# Design review: a minibinder against a RusA family nuclease

This site poses a problem of mixed chemistry. Nonpolar side chains on β-strands lie beside polar and charged loops, and a binder has to compensate for the water it displaces from any polar group. The target is a RusA family crossover junction endodeoxyribonuclease from Sphingobacteriaceae, and the starting design was a 71-residue minibinder. All structures and outcomes described here were computed, and none has been verified by measurement.

Target sequence: MGSKIVTLKKVPNLDWAVALWGGKPVPTKQEKYKPLVGYQGIMQDGETEKIFDDLYIRNPDKDIVQEFEKKLGNFLRENITDEMPYKMPVEVILAFTINKKRFFDVDVDNLCKTVLDAMKGIVFDDDSQVVRLLALKDTHPFDTNGISIGVNKLEDVSKGWFNKVHLFYMDEKET

Starting binder sequence: MKVKIADPDGDDGDSIVRNVLAEGLTPEQVAEFAAHLIKKFSDDEFIITVTDDDGEERYYVSGDTIKKLEK

Predicted starting complex, target first:
């Protein structure tokens, strides 16, 4: 016989998790546009040339977000379980690794949008099922990119590991 | 590629397994990637096992140290 030792897990126990590490960074929707370059305005005197360089169009040659969502979607489909797409509420953890050059140029909420859009219809039916979202944005010593994805199914939306995160703590003593 | 993270004392019930698509990373770099992410949540020691089509490599992680284990 031995005493039962309760050890808290240091990494959340997740119902399902996958990751893409290395390669190109998770893009955001704002990166879909490119500046219009080389457009000219003819001034009223006919000889003056003005370049309009603050206009933007959608980038027609490459949709970086669409390409990434397709790549991630294919990887997700290779890793789904028989239960997916999930129909119940879920909690989602997204841990982004962003190269140092780009780190302060992207917003974590925009990164989440790209990944959740790629998961929709594959991991769960709709973004409205995501009742809790934890997003982390960080760098890595190798200066590489990545996205680590974790999902928990919720039997009751009041449960899940986020229920242990409060603005206050409650210290329950053993009796 | 699969990445397994377990306590050194071998309670596989508490292990964590992740399917990872790794691009441009060696198995050692994948293990360092995983160790860096776990370090945000734990000071403990871990065994990280990286499995791909070519085989399995195991790494011992303690604090800032990562060591490849011999088979």
């Amino acid at each position: 016989m031995g005493s039962k030792i309760v050890t808290l897990k240091k990494v959340p126990n997740l119902d399902w998790a996958v990751a893409l590490w290395g390669g190109k960074p998770v893009p955001t929707k704002q990166e879909k546009y490119k500046p219009l370059v080389g457009y000219q305005g003819i001034m009223q005197d006919g000889e003056t040339e003005k370049i309009f360089d603050d206009l933007y169009i959608r980038n027609p040659d490459k949709d970086i977000v669409q390409e990434f969502e397709k790549k991630l979607g294919n990887f997700l489909r290779e890793n789904i379980t028989d239960e997916m797409p999930y129909k119940m509420p879920v909690e989602v953890i997204l841990a982004f690794t962003i190269n140092k050059k780009r780190f302060f140029d992207v917003d974590v909420d925009n990164l989440c949008k790209t990944v959740l859009d790629a998961m929709k219809g594959i991991v769960f039916d709709d973004d409205s099922q995501v009742v809790r979202l934890l997003a982390l944005k960080d760098t890595h010593p190798f200066d590489t990119n990545g996205i680590s994805i974790g999902v928990n199914k919720l039997e009751d939306v009041s449960k899940g590991w986020f229920n242990k995160v409060h603005l206050f703590y409650m210290d329950e003593k053993e009796t | 590629m699969k990445v397994k993270i377990a306590d050194p004392d071998g309670d596989d019930g508490d292990s964590i397994v992740r399917n990872v698509l790794a691009e441009g990373l060696t198995p050692e770099q994948v293990a360092e990637f995983a160790a860096h992410l776990i370090k945000k949540f734990s000071d403990d020691e871990f065994i990280i096992t990286v499995t791909d089509d070519d085989g399995e490599e195991r790494y011992y992680v303690s604090g800032d140290t990562i060591k490849k284990l011999e088979k």

Each candidate was made by mutating the baseline, the best binder up to that point, and was compared with it.

## The binder's second strand, first helix and adjoining loop

The predicted effect of E23A+L37V was to weaken binding. It removed an acid from the second strand and shortened a nonpolar side chain in the first helix. Neither this candidate nor the starting design could be placed reliably on the target, so no contact explained the loss.

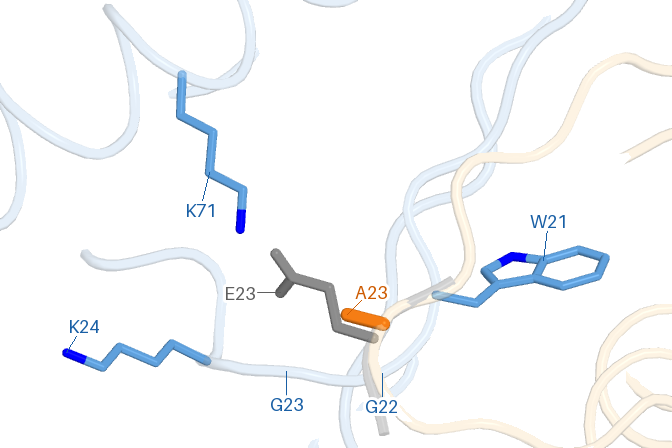
E23A, with the old side chain in gray, the new one in orange, and target Trp21, Gly22, Gly23, Lys24 and Lys71 in blue. Here and below, any dashes link polar atoms that lie close in one sampled model; only those that persist from model to model count as bonds in the text.

The predicted affinity of E32Q+F41Y roughly equaled the baseline's. Neutralizing an acid and adding a hydroxyl to a ring, both in the helix, left the binder's placement uncertain.

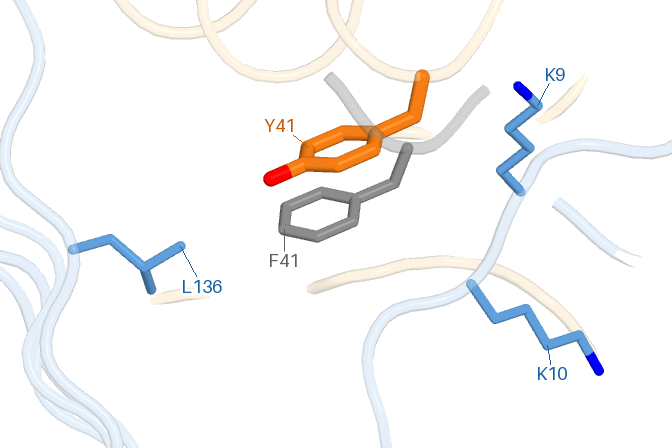
F41Y with target Lys9, Lys10 and Leu136.

For L21V+E32V, binding was expected to be weaker than the baseline's. It put β-branched valines in the strand and the helix, and without a dependable pose neither could be singled out.

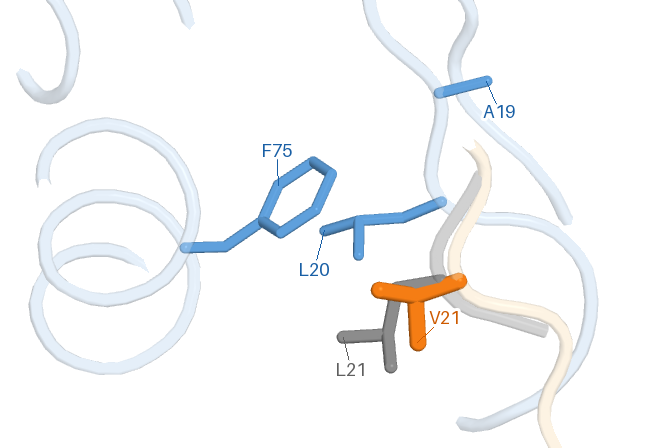
L21V with target Ala19, Leu20 and Phe75.

E23Y was compared with the baseline, and its modelled binding was judged worse. An aromatic ring replaced the strand's acid, and the binding mode remained unresolved.

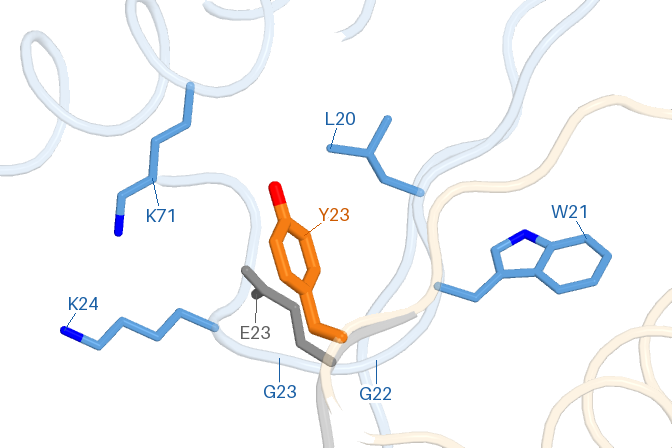
E23Y with target Leu20, Trp21, Lys24 and Lys71.

K40N+S42T had essentially no predicted effect on binding. Removing a positive charge from the helix and adding a methyl group in the following loop produced no settled interface.

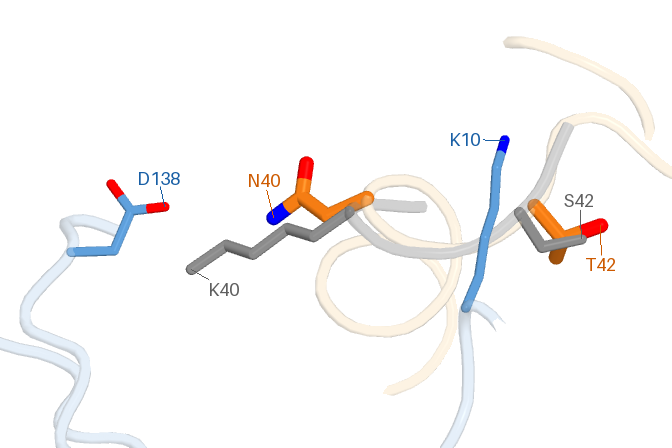
K40N+S42T with target Lys10 and Asp138.

F41Y+D44E amounted to a neutral change in computed binding. These conservative mutations kept a ring in the helix and an acid in the loop, and the pose stayed in doubt.

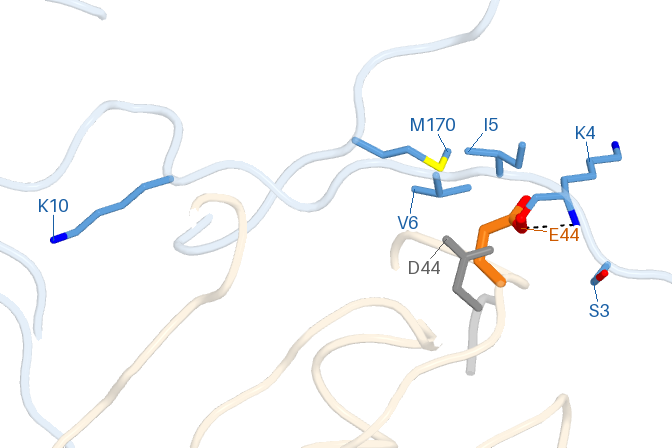
D44E with target Lys4, Ile5, Val6 and Lys10.

I38L was predicted to make binding neither stronger nor weaker. It only moved the branch point of a helix side chain, and no clear contacts emerged. The starting design remained the baseline.

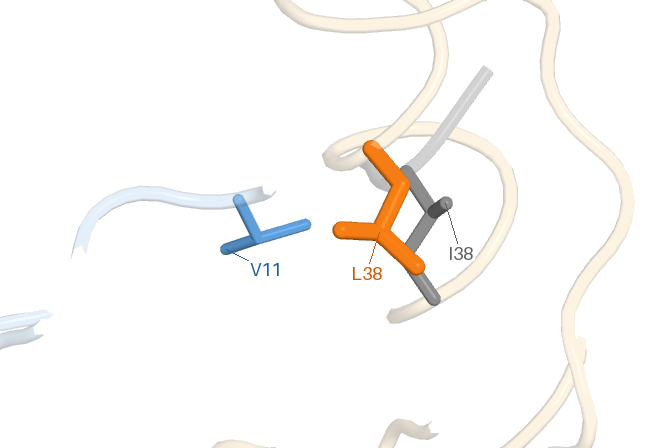
I38L with target Val11.

## The surface around target Trp21

The predicted affinity conferred by R18M far exceeded the baseline's. The binder now took up a well-defined pose, with Met18 on its second strand resting against target Ala17 and Trp21. Arginine's charge was probably costly to bury on this nonpolar patch, whereas methionine offered a flexible, uncharged chain. R18M was carried forward.

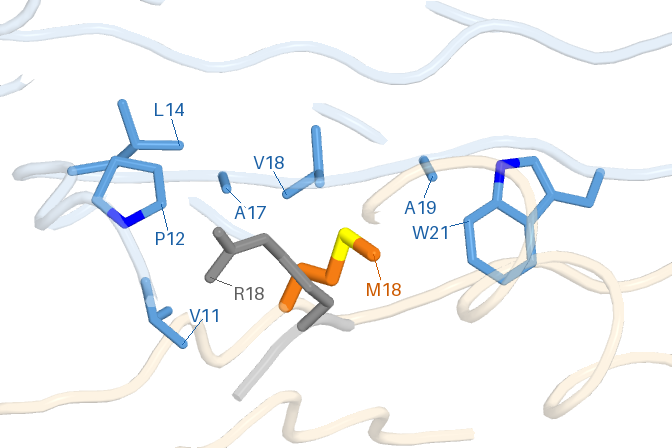
R18M with target Leu14, Ala17, Val18, Ala19 and Trp21.

For A34V+F46K, expected binding was far weaker than the new baseline's. Binder Ala34, in the helix, had touched target Trp21, while binder Phe46, on the third strand, had lain against target Lys10 and Val11. The candidate no longer had a reliable pose. Crowding the tryptophan or replacing a packing ring with a charge could each have been responsible.

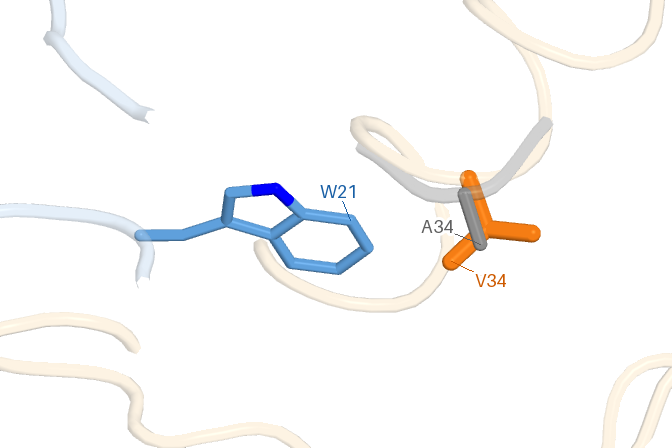
A34V with target Trp21.

Set against the baseline, A34F+K40V was judged far worse in modelled binding. It too lost the defined pose. Binder Lys40 had packed against target Leu136 and formed a salt bridge with target Asp138, which valine cannot make. Both candidates that enlarged binder Ala34 fared badly, suggesting little room beside target Trp21, though neither tested that position alone.

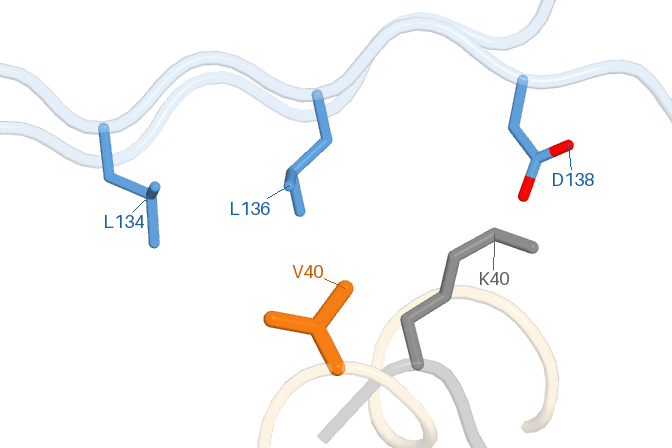
K40V with target Leu134, Leu136 and Asp138.

## The paired strand edge

L21H+L25V was predicted to be unfavorable for binding. Binder His21 kept leucine's backbone hydrogen bonds to target Ala19 and Trp21, along with its packing on target Leu20 and Phe75. In the loop, binder Val25 lost leucine's contact with target Trp21. That loss, or histidine's greater polarity, may have outweighed new contacts elsewhere with target Lys9, Leu134 and Thr139.

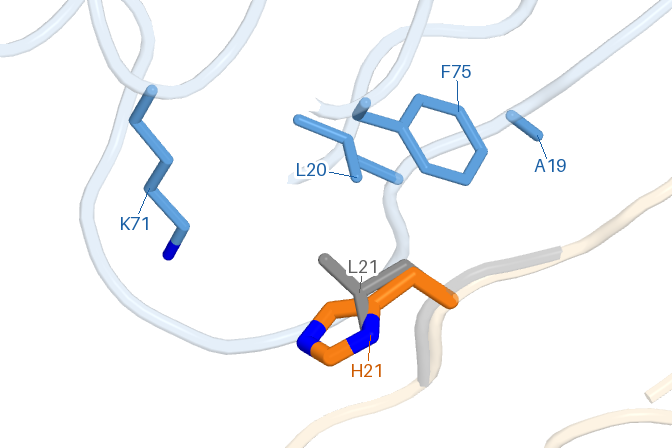
L21H with target Ala19, Leu20, Lys71 and Phe75.

E23R was a downgrade to computed binding. Binder Arg23 retained the backbone hydrogen bond to target Trp21 and the contact with target Gly23, but glutamate's salt bridge to target Lys71 disappeared. New backbone hydrogen bonds from binder Gly13 and Ser15 to target Asn13 did not compensate. A preference for an acid here would also fit the earlier alanine and tyrosine candidates, although their poses were uncertain.

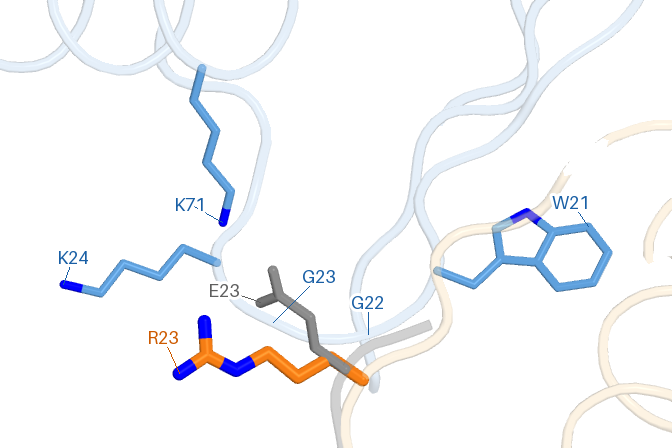
E23R with target Trp21, Gly23, Lys24 and Lys71.

## The target's His140 loop and the strand around its Ala17

The predicted effect of I16L+F33Q was to strengthen binding. On the strand, binder Leu16 kept isoleucine's contact with target Leu14 but lost target Val11. In the helix, binder Phe33 had packed against target Trp21, Thr97, His140 and Thr144. Glutamine still touched the tryptophan and histidine, and added hydrogen bonds to target His140 and Thr144.

Binder His36 also gained a hydrogen bond to the backbone of target Thr139, while binder Gln29 and Lys40 lost packing on target Phe142 and Asp138, respectively. An amide plausibly suited this partly polar rim, but neither mutation was isolated. Both joined R18M in the baseline.

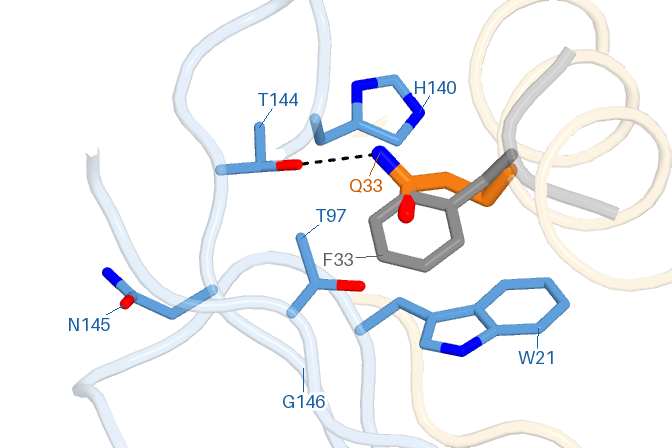
F33Q with target Trp21, Thr97, His140 and Thr144.

The computed affinity of S15E about matched the baseline's. On the strand, binder Ser15 had only grazed target Val11 and Pro12, and glutamate merely brushed the valine. The added charge apparently found no partner, and the mutation was not kept.

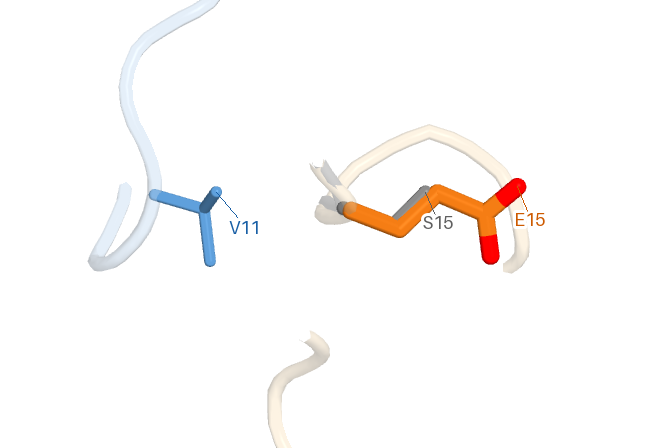
S15E with target Val11.

For M18L+D44G, binding was expected to be stronger than the baseline's. Binder Leu18 kept methionine's packing on target Ala17 and Val18 but no longer reached target Trp21. In the loop, binder Gly44 gave up most of aspartate's contact with target Lys10.

The gains appeared elsewhere. Binder Asn19 formed a backbone hydrogen bond with target Ala17, binder Phe41 reached target Ile93, and binder Ser42 hydrogen-bonded to the backbone of target Lys10. A more compact strand residue or a more flexible loop may have let these neighbours settle closer. The pair was carried forward.

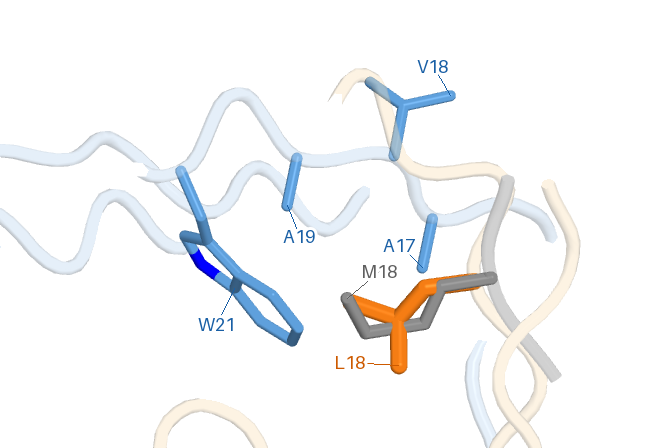
M18L with target Ala17, Val18, Ala19 and Trp21.

L21K+Q33M was weighed against that baseline, and its predicted binding was judged about equivalent. Binder Lys21 preserved the backbone pairing and the contacts with target Leu20 and Phe75, presumably using its hydrocarbon stem for the packing. Binder Met33 lost glutamine's hydrogen bonds but packed more broadly, on target Trp21, Thr97, His140, Phe142 and Thr144. These changes may have offset each other, and neither mutation was kept.

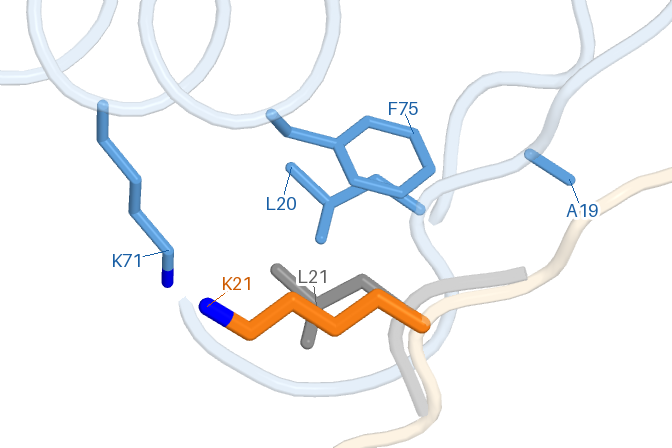
L21K with target Ala19, Leu20, Lys71 and Phe75.

L16I+L18F had no appreciable effect on modelled binding. Binder Ile16 regained target Val11, binder Phe18 extended leucine's contacts to target Ala19 and Trp21, and binder Asp14 hydrogen-bonded to the backbone of target Lys10 and Val11. However, the backbone bond between binder Asn19 and target Ala17 was lost, possibly cancelling those gains. The baseline stood.

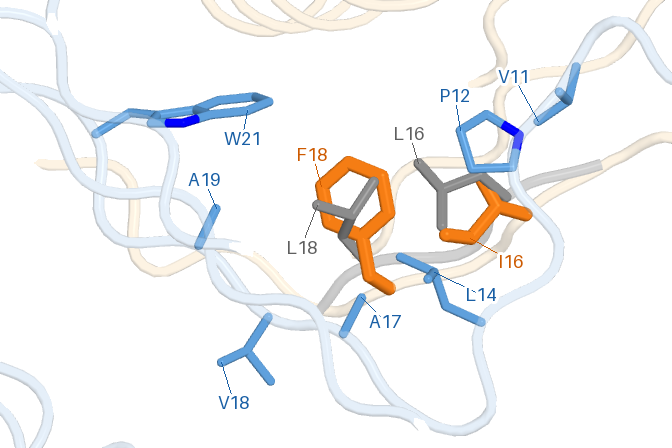
L16I+L18F with target Val11, Leu14, Ala17, Val18, Ala19 and Trp21.

L18M+L21K amounted to a neutral change in predicted binding. Binder Met18 added target Ala19 to leucine's contacts with target Ala17 and Val18, and binder Lys21 again kept the existing pairing and packing. Both positions seemed to tolerate these long, flexible side chains, but the mutations were not adopted.

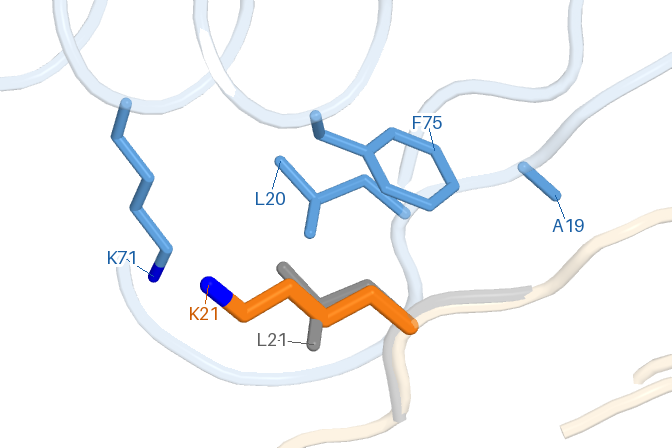
L21K beside target Ala19, Leu20, Lys71 and Phe75.

## The interface as a whole

The best design carried I16L+R18L+F33Q+D44G relative to the start. Its predicted binding was far better, and its interface was modelled with confidence.

Final binder sequence: MKVKIADPDGDDGDSLVLNVLAEGLTPEQVAEQAAHLIKKFSDGEFIITVTDDDGEERYYVSGDTIKKLEK

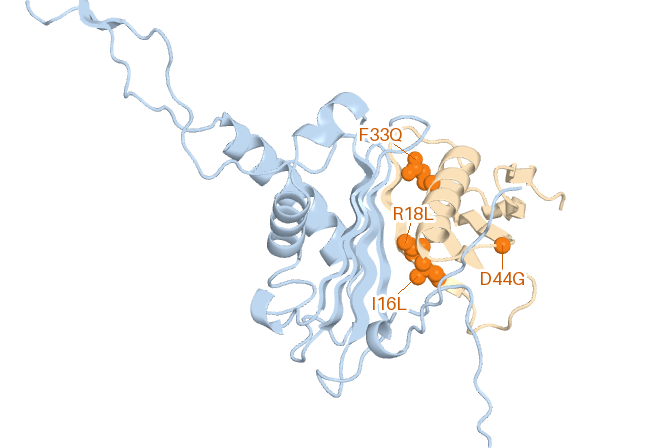
The final complex, with the target in pale blue, the binder in pale orange, and side chains that differ from the start as orange spheres.

The predictions favored a binder whose second strand paired, through the backbone of its residues 19, 21 and 23, with target Ala17, Ala19 and Trp21. The clearest side-chain preference was for a nonpolar residue in place of arginine at binder position 18, where methionine, leucine and phenylalanine all served. Binder position 21 accepted leucine or lysine against target Leu20 and Phe75, and binder position 23 did best with glutamate facing target Lys71.

On the helix, the favored arrangement had a small binder Ala34 against target Trp21, which binder Val20, Leu25 and Val30 also covered. Glutamine or methionine at binder position 33 met the target's His140 loop. Though never tested alone, binder Leu16 and Gly44 belonged to improved candidates, while binder Lys40 paired with target Asp138 and binder Phe46 covered target Lys10 and Val11.

The predictions argued most directly against arginine at binder positions 18 and 23. On the less certain evidence of paired mutations, they also disfavored enlarging binder Ala34, shortening its Leu25, replacing its Lys40 with valine or putting a lysine in place of its Phe46.